# Tuning a minibinder against a Mucorales NAD(P)-binding protein

The target is an NAD(P)-binding protein from Mucorales, possibly a single domain of it.

Target sequence: MTGQRLSGKVAIVTGAASGIGFETAVLFAKEGAKVVCADLNEEGTKRTVAKIAEIVGKEGTSVPFKVDVSKEAEVKALVDKAVDTFGKGYRKETRAGKH

Starting binder: MPRYIVIINGKISEKALEVIAKRFKAPVYKRKPDGSVELLYVPPEKEGVVSVNPSREQIRKILQ

Backbone model:
């Protein structure tokens, strides 16, 4: 996939199982972001993750996460999940960014 | 652009939103039903940004 405007970024998208949230999660993943696909509908988040893997051509760039965003403790877990899963995976530009 | 980009679609409690904003030291931009955007927190942006109920147009602008 081309488009790397979000390379090195970590996105958390709630409502990711459908609608604008699904579209956003896919778009951000296509642009190189690592994405936590969060929704109350756990099966929906798994479908979104599977779609991302298909489009990006590899697994591991997104994870599903069931969350009720009205519950503070669950949102804390969501934030922790994003950091624990993708926070340490950020790769410094030891790579060839020419700027 | 900050490292963490948080897109909230749907209703979220004020306390839950605060958890996110504090964790990432992030401003929170909330789009209201009338289409206007409210800045709920004013801390210096540090590691993240939170956008609540953004339109598709606002999502595309994140990529610019």
């Amino acid at each position: 996939m081309t488009g790397q405007r979000l390379s090195g970024k970590v996105a958390i998208v709630t409502g990711a199982a459908s609608g604008i949230g699904f579209e956003t999660a896919v778009l951000f993943a296509k642009e190189g972001a690592k994405v936590v696909c969060a929704d109350l509908n756990e099966e929906g988040t798994k479908r979104t993750v599977a779609k991302i893997a298909e489009i990006v051509g590899k697994e591991g760039t997104s994870v599903p996460f069931k969350v009720d965003v009205s519950k503070e403790a669950e949102v804390k877990a969501l934030v922790d999940k994003a950091v624990d899963t993708f926070g340490k995976g950020y790769r410094k530009e030891t790579r060839a960014g020419k700027h | 652009m900050p490292r963490y980009i948080v897109i909230i679609n749907g209703k979220i409690s004020e306390k839950a939103l605060e958890v996110i904003a504090k964790r990432f030291k992030a401003p929170v931009y909330k789009r209201k039903p009338d289409g206007s955007v409210e800045l709920l927190y004013v801390p210096p942006e540090k590691e993240g940004v939170v956008s609540v109920n953004p339109s598709r147009e606002q999502i595309r602008k994140i990529l610019q």

Every structure and every change in binding here comes from computation, not measurement.

## 1. R3M and F24W

In the starting binder, our baseline, loop residue R3 hydrogen-bonds to the target's V10 and G87 backbone and touches its Y90. F24, in the first helix, rests against target I12, V79 and V83. The R3M/F24W mutant's predicted affinity decreases, so the baseline stays.

M3 keeps the V10 bond but trades G87 and Y90 for target K88, while W24 keeps the same partners. The lost hydrogen bond or the bulkier ring could be responsible.

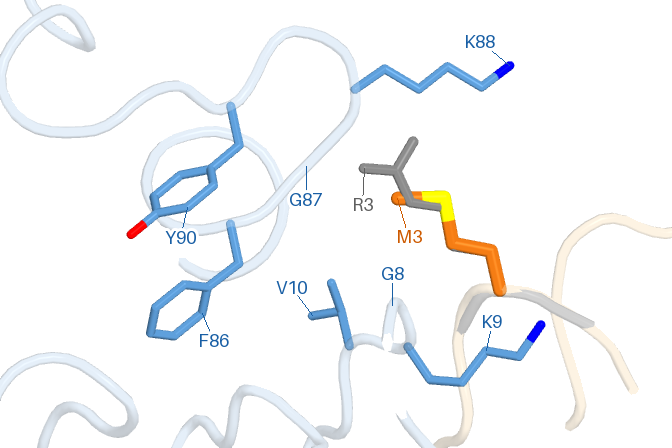
R3M near target V10, G87, K88 and Y90, with the old side chain gray, the new one orange and target residues blue. Each close-up shows one of several predicted models, with close polar atoms joined by dashes; the text counts only contacts that most of the models share.

## 2. R23N and S55M

Binder R23, in the first helix, leans on target V79, and loop residue S55 grazes target I20. Consider R23N with S55M, which tends to worsen predicted binding.

N23 still meets V79 and M55 reaches target K9. Contacts shift elsewhere too: binder M1 leaves K9 and binder I8 leaves target T14. This rearrangement may cost more than its new contacts repay.

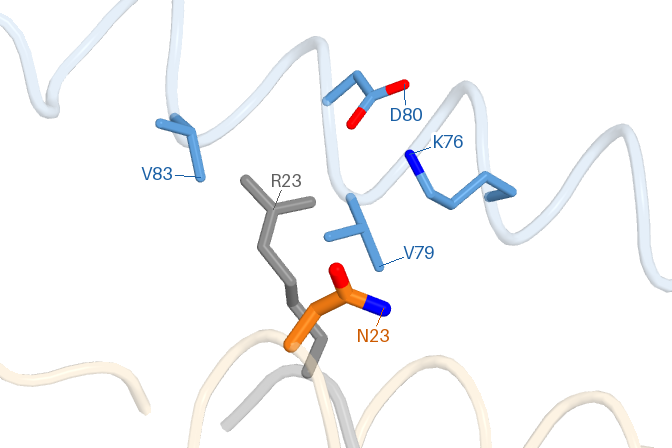
R23N beside target K76, V79, D80 and V83.

## 3. Y4H and S55V

Y4, on the binder's first strand, lies against target V10 and V83, while S55 is peripheral. Compared with the baseline, the binder carrying Y4H and S55V shows a large loss of predicted affinity.

H4 touches target V10 and Y90 but misses V83, and V55 has no lasting contact. A smaller, more polar ring probably covers this hydrophobic patch poorly, though either replacement may contribute.

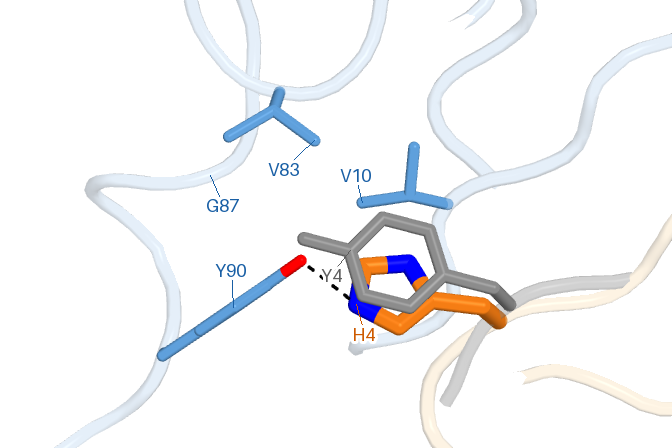
Y4H among target V10, V83, G87 and Y90.

## 4. I20R and F24R

On the binder's first helix, I20 contacts target V75 and V79, and F24 contacts target I12, V79 and V83. The I20R/F24R mutant's predicted affinity drops sharply.

No reliable bound structure emerges. Pressing charged side chains into a hydrophobic surface is the likely problem, since they must shed water with little compensation.

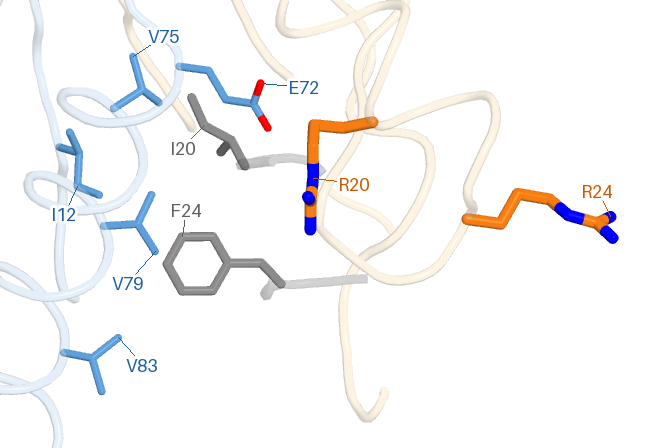
I20R and F24R, laid onto the baseline's pose, near target I12, V75, V79 and V83.

## 5. I5P and K15I

Binder strand residue I5 touches target K9 and shares backbone hydrogen bonds with target V10 and I12. K15, in the first helix, only brushes target E72. Consider I5P with K15I, which tends to weaken predicted binding severely.

The mutant's placement is too uncertain to read contacts. Proline lacks a backbone NH, so it plausibly breaks the pairing between binder and target strands.

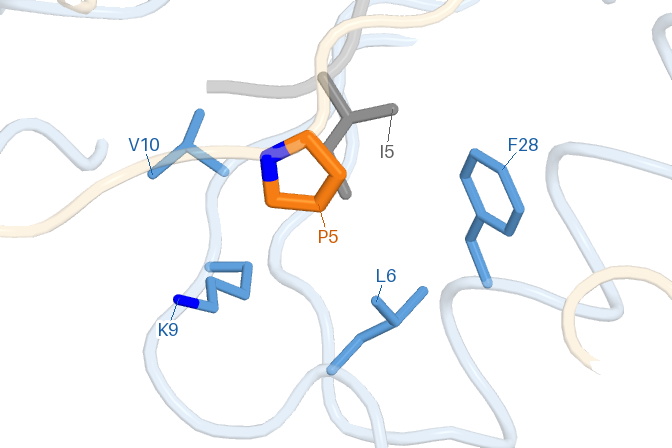
I5P near target L6, K9, V10 and F28.

## 6. V6L and L63M

Binder strand residue V6 sits against target I12. L63, in the second helix, touches target L6, L27 and E31 and makes a backbone hydrogen bond to target R5. Relative to the baseline, the V6L/L63M binder loses predicted affinity.

Both new side chains keep their neighbors, but the R5 bond disappears, as does binder I8's contact with target T14. Even conservative replacements may disturb a close fit.

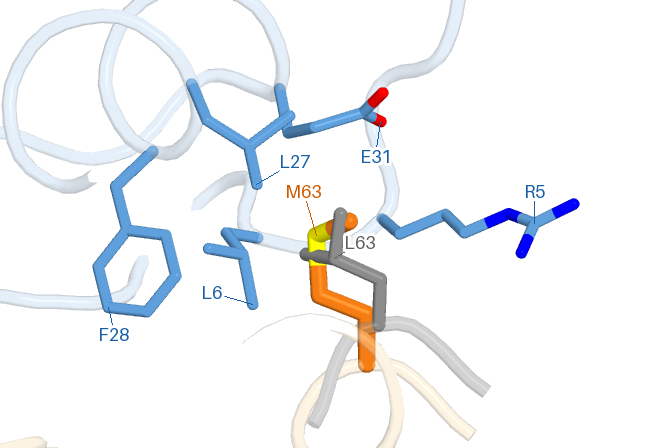
L63M among target R5, L6, L27, F28 and E31.

## 7. M1P and Y41H

The binder's M1 touches target L6 and K9, with a backbone hydrogen bond to K9. Its loop residue Y41 has no lasting target contact. The M1P/Y41H mutant's predicted affinity increases, and it becomes the baseline.

P1 holds K9 but lets go of L6, and H41 makes no steady contact either. The contacts do not explain the gain, and neither replacement can be credited alone.

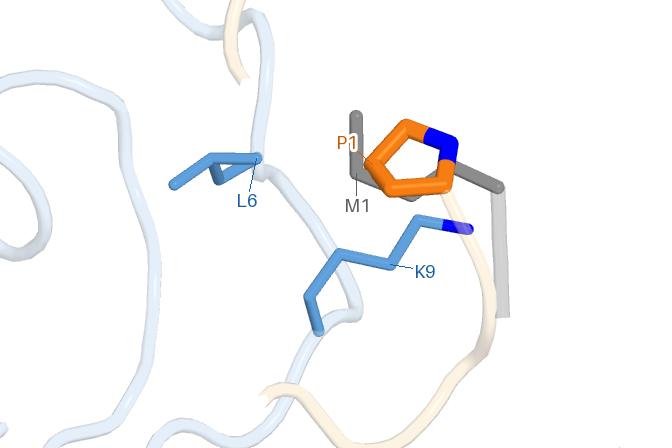
M1P beside target L6 and K9.

## 8. I5M and I8E

In the new baseline, binder I5 touches target L6, K9 and F28 alongside its backbone pairing. I8, on the same strand, meets target T14. Consider I5M with I8E, which tends to worsen predicted binding greatly.

No trustworthy arrangement of the complex results. Both replacements remove β-branched residues, which favor strands, and one adds a charge, so the pairing may be destabilized.

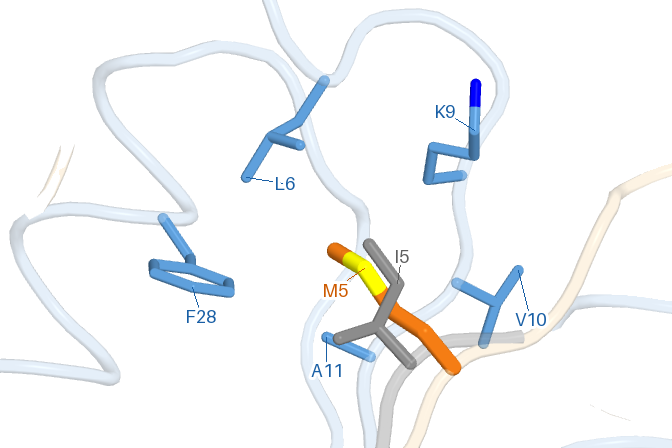
I5M near target L6, K9, V10, A11 and F28.

## 9. I7V and K15S

Binder strand residue I7 pairs with the backbone of target I12 and T14 and touches target V13, T24 and F28. Binder K15 skims target E72. Against the baseline, the I7V/K15S binder shows essentially unchanged predicted affinity and is not adopted.

V7 loses only V13, and S15 hydrogen-bonds to E72. Valine may preserve enough of isoleucine's shape, or the two changes may offset each other.

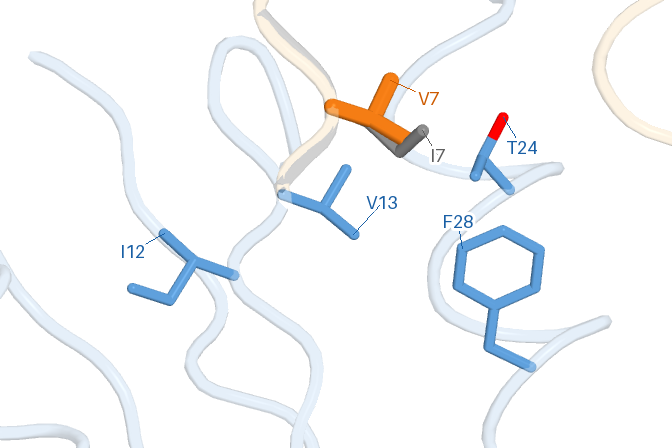
I7V among target I12, V13, T24 and F28.

## 10. Y4L and N9D

Binder Y4 covers target V10 and V83. N9, just past the first strand, hydrogen-bonds to target T14 through both backbone and side chain. The Y4L/N9D mutant's predicted affinity falls steeply.

L4 reaches target V10 and I12 but not V83. D9 loses the side-chain bond, as expected when aspartate replaces a hydrogen-bond donor. Binder P1 and I5 also stop resting on target K9. Both replacements are plausible culprits.

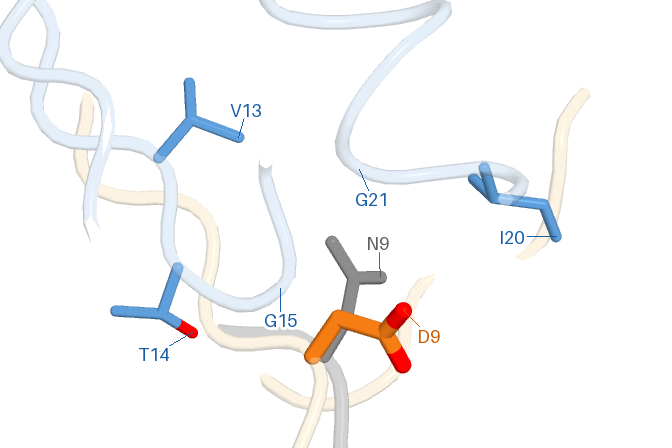
N9D near target V13, T14, G15, I20 and G21.

## 11. A16V and F24D

In the binder's first helix, A16 touches target V75 and F24 covers target I12, V79 and V83. Consider A16V with F24D, which tends to reduce predicted binding substantially.

V16 adds target E72. D24 abandons its hydrophobic partners and hydrogen-bonds to target Y90, while binder I20 loses V79. A polar bond seems a poor substitute for the ring's packing.

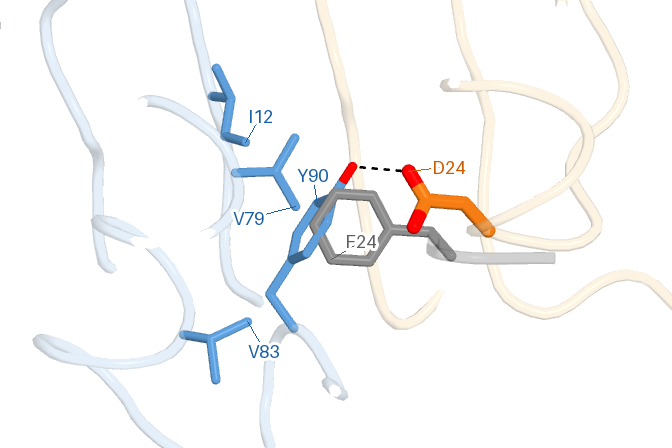
F24D near target I12, V79, V83 and Y90.

## 12. I5L and R56L

Binder I5 contacts target L6, K9 and F28. R56, in the second helix, touches target I20 and forms a salt bridge with target E23. Compared with the baseline, the I5L/R56L binder shows lower predicted affinity.

L5 keeps the backbone pairing and L6 but exchanges K9 and F28 for target A11. L56 makes no lasting contact. The missing salt bridge and the altered branching could each matter.

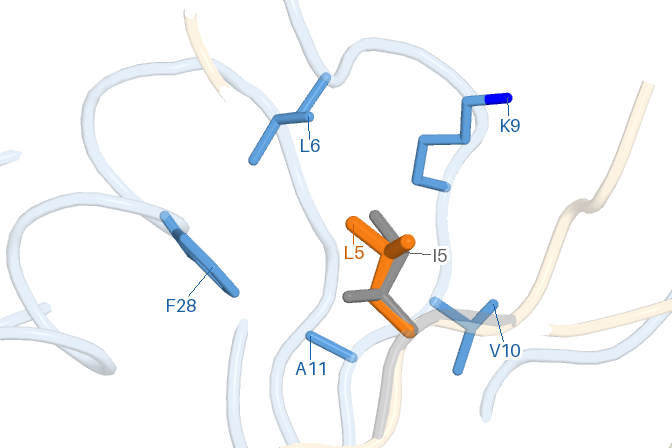
I5L among target L6, K9, V10, A11 and F28.

## 13. I20W and R23K

Binder I20 meets target V75 and V79, and R23, a helical turn away, now meets target V79 and V83. The I20W/R23K mutant's predicted affinity decreases greatly.

W20 adds target I12 and L78, while K23 loses V83. Extra contacts need not mean a better fit: tryptophan may be too bulky here, though its effect is not isolated.

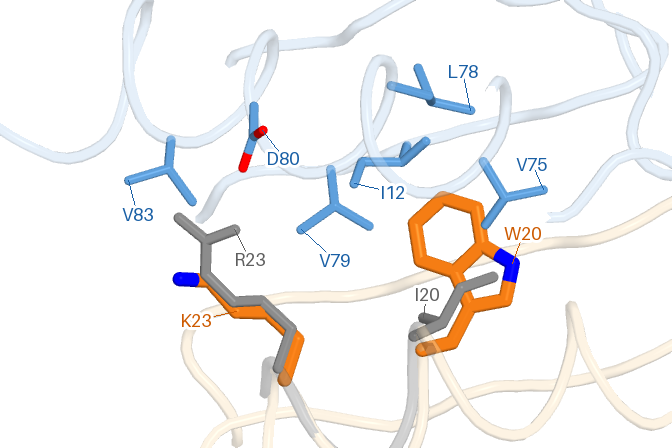
I20W and R23K near target I12, V75, L78, V79 and V83.

## 14. P2Y and P54L

Binder loop residues P2 and P54 lightly brush target K9 and I20, respectively. Consider P2Y with P54L, which tends to leave predicted binding about level, so the baseline stays.

Y2 takes over the backbone hydrogen bond to K9 from binder P1, and L54 has no steady partner. These edge positions appear tolerant.

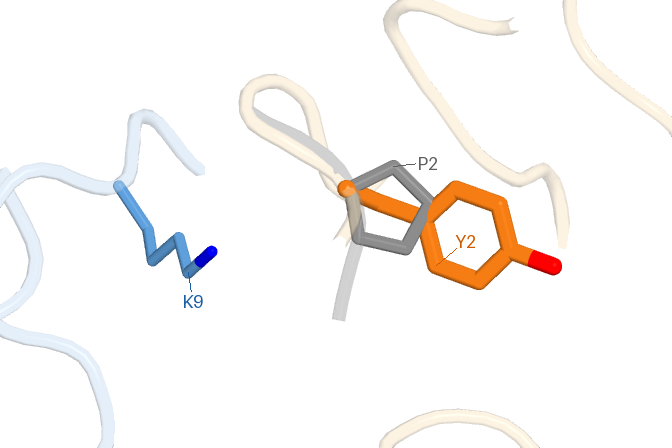
P2Y beside target K9.

## 15. Y4V and P54V

Binder Y4 spans target V10 and V83, while P54 lies at the fringe of target I20. Relative to the baseline, the Y4V/P54V binder suffers a large loss of predicted affinity.

V4 hardly reaches V10 and misses V83, and V54 stays marginal. With histidine and leucine also faring badly, position 4 probably needs a large ring.

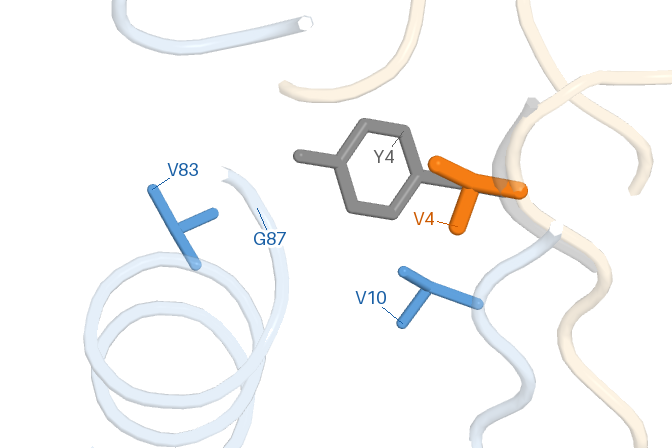
Y4V near target V10, V83 and G87.

## 16. R3K and I7V

Binder R3 now holds target V10 through its backbone alone. Binder I7 pairs with the target's strand and touches its V13, T24 and F28. The R3K/I7V mutant's predicted affinity is roughly maintained, and the baseline is kept.

The backbone bonds survive, and V7 again gives up only V13, suggesting that this contact is dispensable.

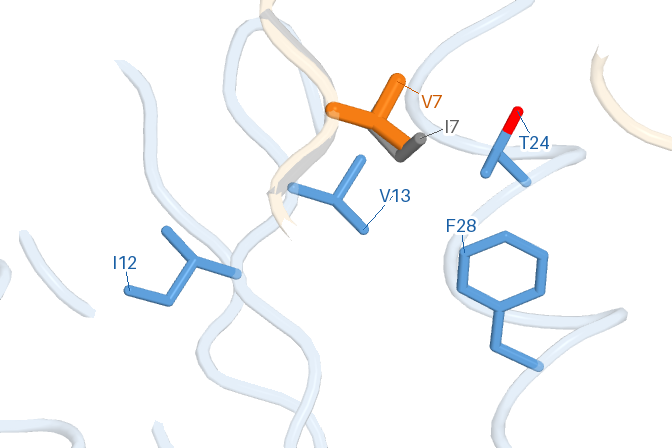
I7V beside target I12, V13, T24 and F28.

## 17. I5V and K15R

Binder I5 touches target L6, K9 and F28, and binder K15 just reaches target E72. Consider I5V with K15R, which tends to lower predicted affinity.

R15 forms a salt bridge with E72, but V5 keeps only F28 and the backbone pairing. An exposed salt bridge may not repay the lost packing, and position 5 may need isoleucine's particular shape.

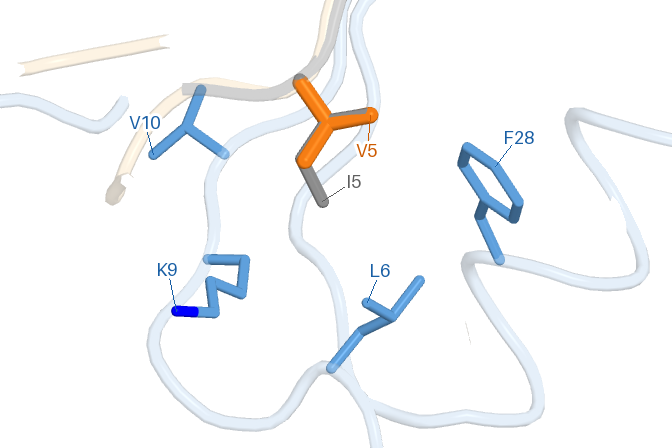
I5V near target L6, K9, V10 and F28.

## 18. F24H and I62V

Binder F24 rests against target I12, V79 and V83, and I62, in the second helix, against target F28. Compared with the baseline, the F24H/I62V binder shows much weaker predicted binding.

H24 retains only V79, while V62 still meets F28. The smaller, polar ring is the likelier cause, consistent with the arginine and aspartate mutants.

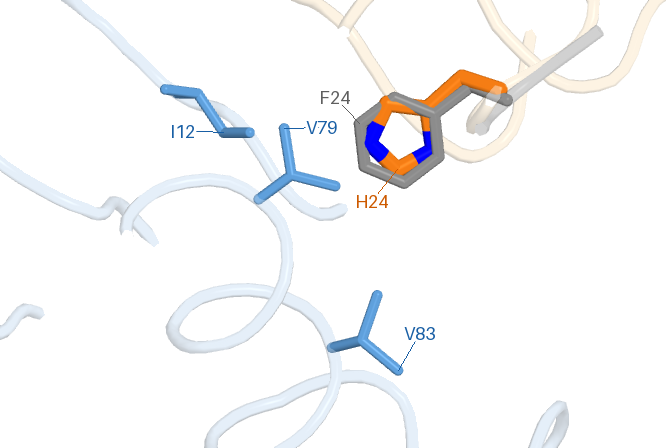
F24H near target I12, V79 and V83.

## 19. Y4W and S51K

Binder Y4 contacts target V10 and V83. S51, on the binder's fourth strand, has no lasting target contact. The Y4W/S51K mutant's predicted affinity increases, making it the baseline.

W4 keeps both valines and adds target A82, G87 and Y90, and binder I5 gains target A11. K51 finds no steady partner. The broader ring probably fills the space between the target's strand and helix, although the replacements are not tested separately.

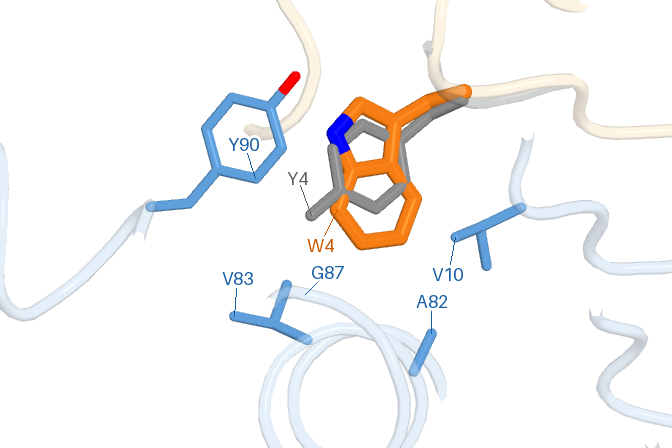
Y4W among target V10, A82, V83, G87 and Y90.

## What this target wants

The best design carries M1P, Y4W, Y41H and S51K. Its predicted binding is far better than the starting binder's, and its interface is modelled with confidence.

Final binder: PPRWIVIINGKISEKALEVIAKRFKAPVYKRKPDGSVELLHVPPEKEGVVKVNPSREQIRKILQ

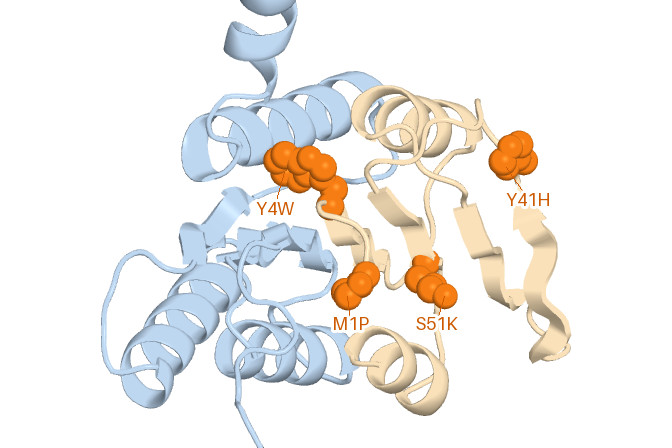
The final complex, with the target pale blue, the binder pale orange and the side chains that differ from the start as orange spheres.

The predictions favor a binder strand paired with the target's V10 to T14, flanked by hydrophobic packing. Because replacements come in pairs, each positional preference is an inference. On the binder, position 4 favors a large aromatic, ideally tryptophan, and position 5 favors isoleucine. Position 7 accepts isoleucine or valine, and asparagine at 9 supplies a hydrogen bond to target T14.

The binder's first helix does best with I20 and F24 against the target's I12, V75, V79 and V83. Its second helix offers I59, I62 and L63 to the surface around target F28, with R56 bridging to target E23.

On the binder, the predictions disfavor proline within the paired strand, smaller residues at 4, charged or polar residues at 24, and charge at 20. Tryptophan at 20 or 24 also appears only in weaker mutants, so added bulk seems useful only where the target has room for it.